Biochemist: The target is the conjugal transfer protein TraR from Rheinheimera: MPLHTTQYYQQKLELELAQIQQKIISCLQQSHDSDYLLLAKKLQADSVMKWPELMSGVFSEQLKDYRHRLEQLEASLSQIQIGLYGYCADCEAELSAELLELDPAQQRCNRCRKS

The starting nanobody, numbered sequentially along its chain, is: QVQLVESGGSLVQPGGSLRLSCAASGRDFFIPIMGWFRQAPGKEREFVAAINWFSGGTNYADSAKGRFTLSRDNTKNTVYLQMNSLKPDDTAVYYCAAARKGGGFREEEDYDYWGQGTQVTVSS

Modelled complex:
């Protein structure tokens, strides 16, 4: 069973989402690449839900990691909205409280993650 | 390429305290999970504690709960392991580890980068 309420995890996910948004914008704005500067403006003008799609062409490993983390955060928030938060996306087993305490955005149990 | 450098290992008496540090460096690294493992003489390396860099979430092995505390300093890319109430059984080489993918944290194979280790000795 999860150690905390769904609302607790939602608040943590939303806080992290805001933090990673700021890191993405900072990373893009520190670039000397005009395409990345333009991307930063596009992202700031759009819903965060569209950011992974808008970022699909980035080449930096750091930006790819940020994009991946955004996808995890948004998937977990979506699972909260439909009442499925805390279950493995592949096998539907309950995710352990230990895993969710370490990473509220985890989508897969240890077994499914390894395969 | 990520480099991890541990420091803070020392000889202490039972009941004492130590703070271990692990500084992460390297270009373009993005490390969601930082962990500590330890290896006592003649034993396999075992999980001690992990922290998720983004969420701040922590997890501790049963042997560490209540005595050890992980924290992070975002401005220095450094994690700290505060070890209190040290026992002779805590004597080991302590290794810092980092995982780029995130998710898993208890197994050695969950981690991509390893430090060289720092010796902690609790003599009685």
């Amino acid at each position: 069973m999860p150690l905390h309420t769904t609302q607790y995890y939602q608040q943590k996910l939303e806080l992290e989402l805001a933090q990673i948004q700021q890191k993405i914008i900072s990373c893009l704005q520190q670039s000397h690449d005009s395409d990345y500067l333009l991307l930063a403006k596009k992202l700031q003008a759009d819903s965060v839900m569209k950011w992974p799609e808008l970022m699909s062409g980035v080449f930096s490993e750091q930006l790819k990691d940020y994009r991946h983390r955004l996808e995890q955060l948004e998937a977990s928030l979506s699972q909260i909205q439909i009442g499925l938060y805390g279950y493995c996306a592949d096998c539907e087993a309950e995710l352990s409280a230990e895993l969710l305490e370490l990473d509220p955005a985890q989508q897969r149990c240890n077994r499914c993650r390894k395969s | 390429q990520v480099q991890l450098v541990e420091s803070g290992g020392s000889l202490v008496q039972p009941g004492g305290s130590l703070r271990l540090s692990c500084a992460a460096s390297g270009r373009d690294f993005f490390i969601p999970i930082m962990g500590w493992f330890r290896q006592a003489p003649g034993k396999e390396r075992e999980f001690v504690a992990a922290i998720n860099w983004f969420s701040g979430g922590t997890n501790y092995a049963d042997s560490a709960k209540g005595r050890f505390t992980l924290s992070r300093d975002n401005t220095k890319n450094t994690v700290y392991l505060q070890m209190n109430s040290l026992k002779p059984d805590d004597t080991a080489v302590y290794y810092c580890a980092a995982a780029r993918k995130g998710g898993g944290f208890r197994e050695e194979e969950d981690y991509d980068y390893w430090g060289q280790g720092t010796q902690v000795t609790v003599s009685s």

Structural biologist: Every structure and binding effect here is inferred by computation, not observed.

Biochemist: The first trial swaps N to P at position 59, in the binder's CDR2. The asparagine grazes target E98 and L102. Does the variant at least match the starting baseline?

Structural biologist: No, it is predicted to fall far short, with no reliable pose. Proline may distort the local backbone.

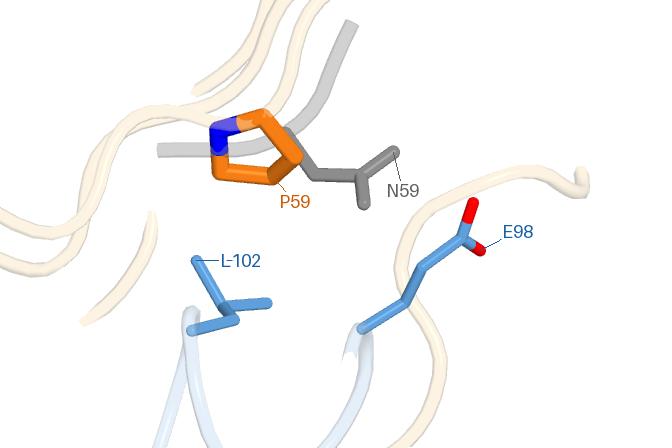
N to P at position 59 near target E98 and L102, with the old side chain gray, the new orange and target residues blue. Each close-up shows one of several predicted models, with close polar atoms joined by dashes; the text follows the consensus of the predictions, so the two can differ.

Biochemist: Next is F to Y at position 105, in CDR3, where phenylalanine rests against target L99 and L102. Which binds more tightly, variant or baseline?

Structural biologist: The baseline, by a wide predicted margin. The variant's placement is uncertain; perhaps those leucines offer a hydroxyl no partner.

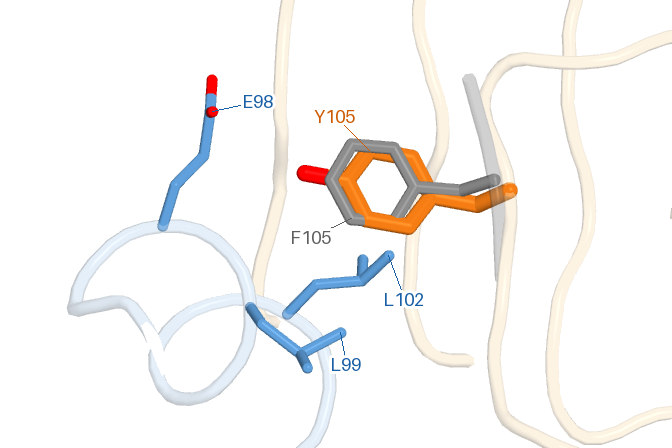
F to Y at position 105, with target E98, L99 and L102.

Biochemist: Take N to R at position 52 with F to R at 54, both in CDR2. N52 touches target L102, and F54 touches E16 and I20. Worth pursuing?

Structural biologist: No, predicted binding is much worse, without a trustworthy pose. Long, charged side chains may suit these partly greasy patches poorly, though neither swap is isolated.

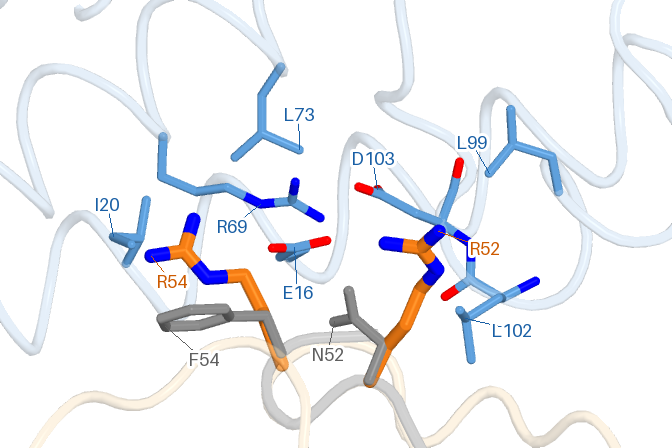
Arginines at 52 and 54, laid onto the earlier pose, near target E16, I20 and L102.

Biochemist: Binder S55 hydrogen-bonds to target L102's backbone and touches P104. Does S to T at position 55 raise, lower or preserve binding?

Structural biologist: It lowers predicted binding. No dependable pose emerges, so the contacts cannot say why.

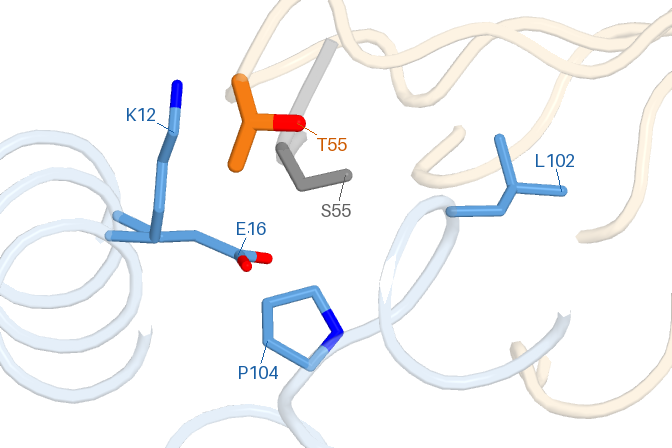
S to T at position 55, with target K12, E16, L102 and P104.

Biochemist: Now P to L at position 32, in CDR1, where proline makes no lasting contact. Keep it or drop it?

Structural biologist: Keep it; predicted binding improves greatly, making this the baseline. Leucine packs against target R69, probably exploiting the arginine's hydrocarbon stem. Binder F29 and F54 gain backbone hydrogen bonds to target Q62 and Q19 respectively, while S55 loses its bond to L102.

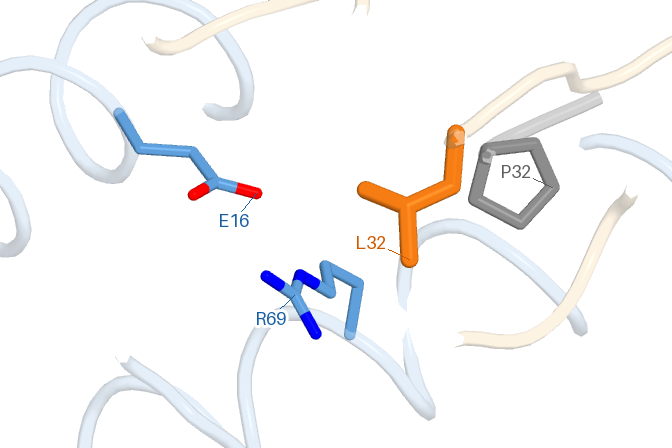
P to L at position 32, with target E16 and R69.

Biochemist: In CDR1, D28 hydrogen-bonds to target S60 and Q62's backbone. Is D to Y at position 28 at least as good as the baseline?

Structural biologist: No, it falls short in the predictions. Tyrosine only brushes Q62, apparently unable to replace the compact carboxylate's hydrogen bonds.

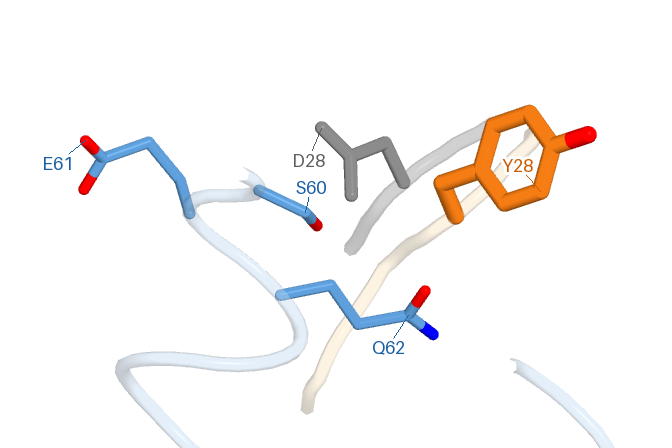
D to Y at position 28, with target S60, E61 and Q62.

Biochemist: Consider F to H at position 54. The phenylalanine lies against target E16, Q19 and I20, its backbone bonding to Q19. Which version binds better?

Structural biologist: The baseline is expected to. Histidine touches E16, I20 and K23 but loses Q19. A smaller, more polar ring probably covers this helical surface less well.

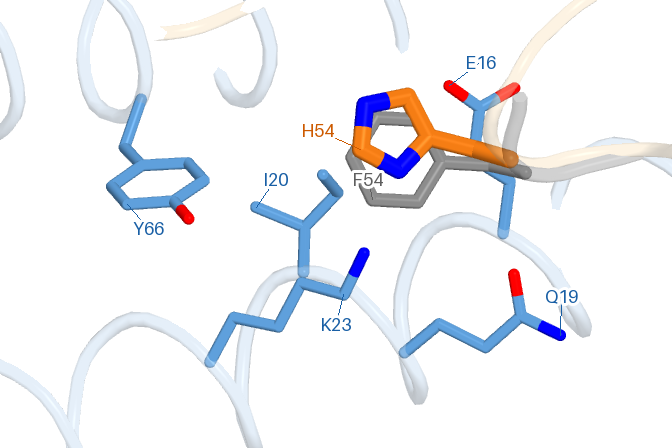
F to H at position 54, with target E16, Q19, I20 and K23.

Biochemist: Is L to N at position 32, where leucine meets target R69, worth pursuing?

Structural biologist: No, modelled binding is far weaker. Asparagine hardly reaches R69, and binder F54 loses its bond to target Q19. Similar size seems insufficient without leucine's nonpolar surface.

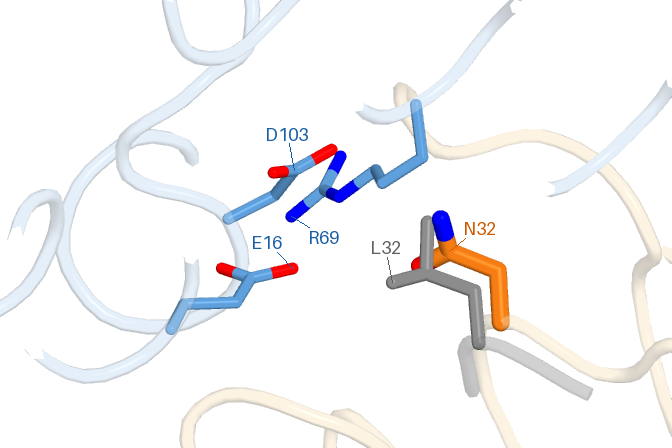
L to N at position 32, with target E16, R69 and D103.

Biochemist: Binder S55 now has a backbone hydrogen bond to target K12. What does S to N at position 55 do to binding?

Structural biologist: It raises predicted binding and becomes the baseline. Asparagine packs against K12 and hydrogen-bonds to target E16, plausibly helped by its longer reach, although binder A50 loses contact with target L102.

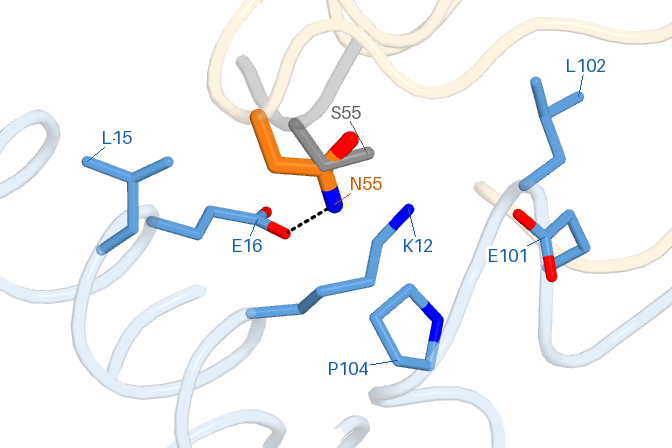
S to N at position 55, with target residues including K12 and E16.

Biochemist: Would you keep or drop L to P at position 32, replacing the leucine against target R69?

Structural biologist: Drop it; predicted binding suffers badly. Proline makes no persistent contact, and binder D28 loses its bonds to target S60, E61 and Q62. Gains elsewhere, including binder D110's salt bridge to target R113, evidently cannot compensate.

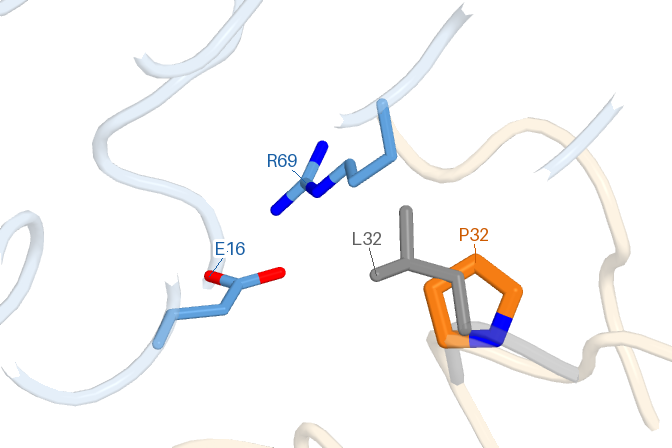
L to P at position 32, with target E16 and R69.

Biochemist: This trial pairs D to S at position 28 with G to S at 104, in CDR3. D28 bonds to target S60 and the backbones of E61 and Q62; G104 skims L99, N110 and R113. Does it match the baseline?

Structural biologist: No, it is computed to bind less well. S28 merely packs against Q62, and S104 still skims the same residues. The missing aspartate bonds may matter, but contacts also shift elsewhere and neither swap is tested alone.

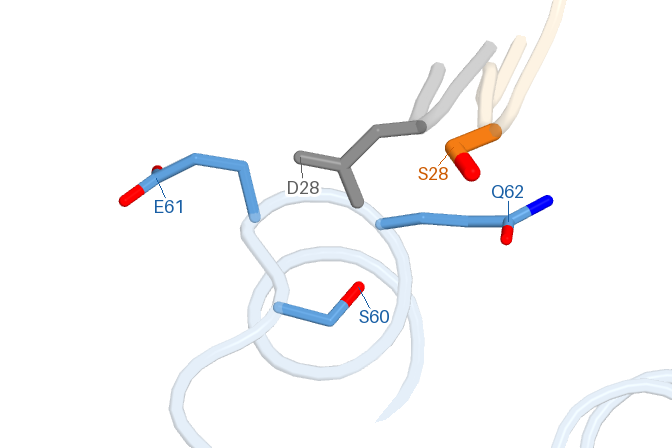
D to S at position 28, with target S60, E61 and Q62.

Biochemist: Compare L to W at position 32 with the baseline, whose leucine touches target R69. Which holds more tightly?

Structural biologist: The baseline, by far, in the predictions. Tryptophan contacts target D103 instead, and binder D28 loses its bonds to target E61 and Q62. The ring may be too bulky for leucine's place.

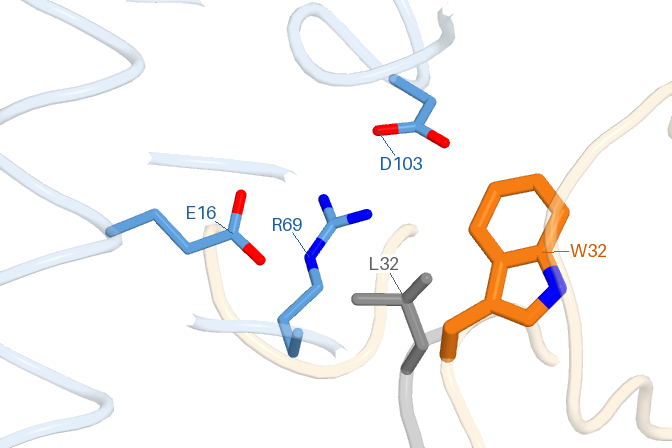
L to W at position 32, with target E16, R69 and D103.

Biochemist: In CDR1, take F to I at position 30 with L to A at 32. F30 covers target D65, Y66 and R69; L32 also touches R69. Worth pursuing?

Structural biologist: No, expected binding drops sharply. Isoleucine retains only D65, alanine has no stable contact, and binder D28 loses its hydrogen bonds. Together, the smaller side chains probably cover too little of this helix.

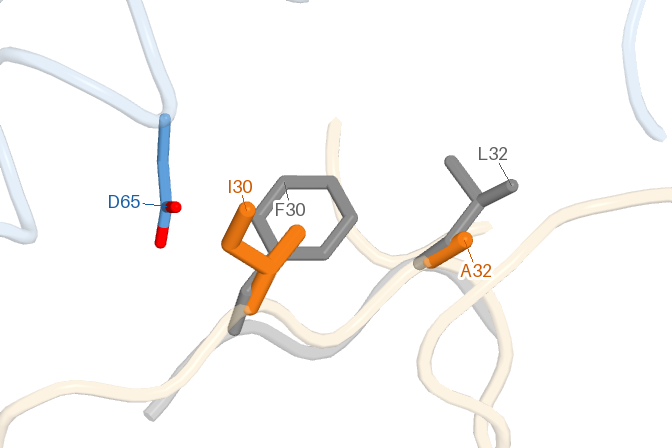
F to I at 30 and L to A at 32, with target D65 and the old binder laid onto the new pose.

Biochemist: Next are I to F at position 33, in CDR1, and N to T at 55. I33 touches target L102; N55 touches K12 and bonds to E16. Does binding rise, fall or hold?

Structural biologist: It rises in the predictions, giving a new baseline. F33 spans L102 and D103, while T55 keeps K12 but loses the E16 bond. Binder A50 and N59 pack against L102, and N59 bonds to target E98's backbone, though D28 loses its bonds. Fuller coverage of L102 may explain the gain. Threonine fared worse in an earlier background, but neither swap can be credited separately.

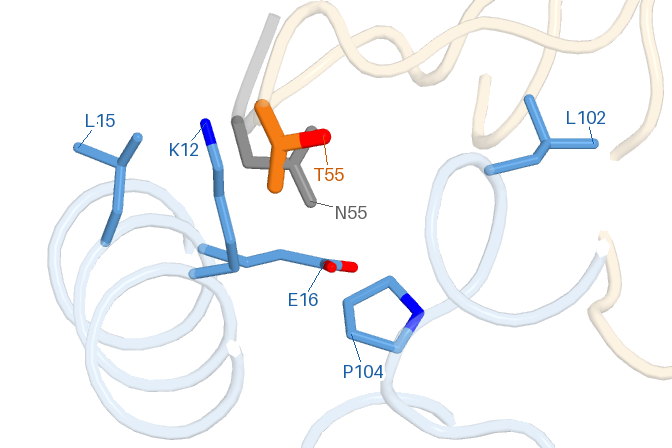
N to T at position 55, with target residues including K12 and E16.

Biochemist: Now F to N at position 54 with G to E at 102, in CDR3. F54 contacts target E16, Q19 and I20; G102 grazes R69, Q72 and D103. Keep or drop?

Structural biologist: Drop it; modelled binding is much poorer. N54 hydrogen-bonds to target E16 and K23, and E102 bonds to H68 and touches Q72. These seem not to repay the lost ring packing and binder N59's lost contacts, though either swap could be responsible.

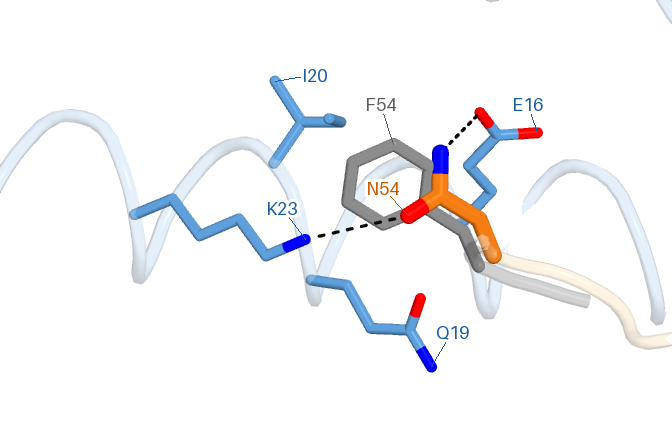
F to N at position 54, with target E16, Q19, I20 and K23.

Biochemist: Binder G104 lightly touches target Q106 and R113. Does G to D at position 104 at least equal the baseline?

Structural biologist: No, predicted binding is weaker. Aspartate bonds to target N110, and binder E109 gains a salt bridge to K114. But binder N59 loses target E98 and L102, and framework K65 loses its bridge to E98. Glycine's flexibility may help the loop settle.

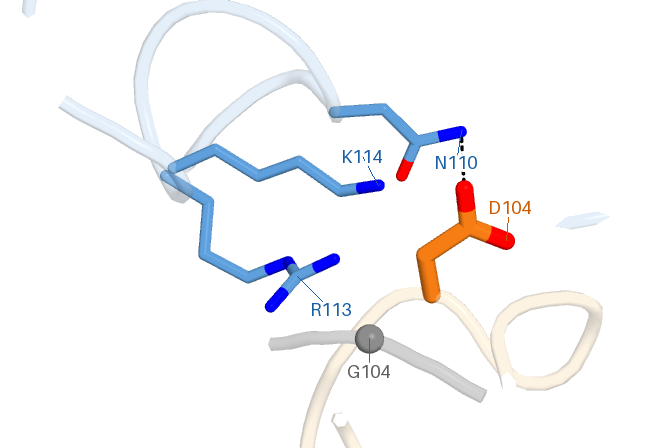
G to D at position 104, with target N110, R113 and K114.

Biochemist: Which design is best overall?

Structural biologist: The one carrying P to L at 32, I to F at 33, and S to T, by way of N, at 55. It has a confidently modelled interface and far better predicted binding than the start: QVQLVESGGSLVQPGGSLRLSCAASGRDFFILFMGWFRQAPGKEREFVAAINWFTGGTNYADSAKGRFTLSRDNTKNTVYLQMNSLKPDDTAVYYCAAARKGGGFREEEDYDYWGQGTQVTVSS

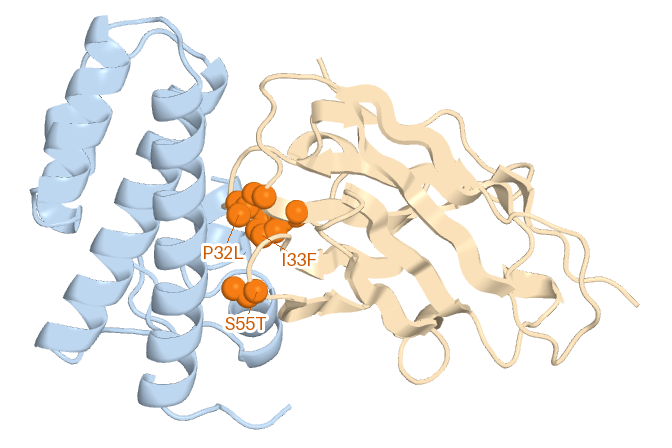
The final complex, target pale blue and binder pale orange, with side chains that differ from the start as orange spheres.

Biochemist: So what does this target want from a binder?

Structural biologist: The predictions favor nonpolar packing on three patches. Against target D65, Y66 and R69, they favor binder F30 and especially L32, where leucine beats proline, asparagine and tryptophan. Against target E16, Q19 and I20, they favor phenylalanine at 54, with asparagine or, alongside F33, threonine at 55 touching K12. Around target L102, the best design gathers F33, A50, N52, N59 and F105.

Salt bridges complete the modelled interface: binder R100 to target E61 and D65, binder K65 to E98, and binder D110 to R113. The predictions also favor retaining D28, although its bonds fade in the final design, and G104. They disfavor proline at 59, tyrosine at 105, and polar replacements at 32 or 54, even when a variant gains hydrogen bonds.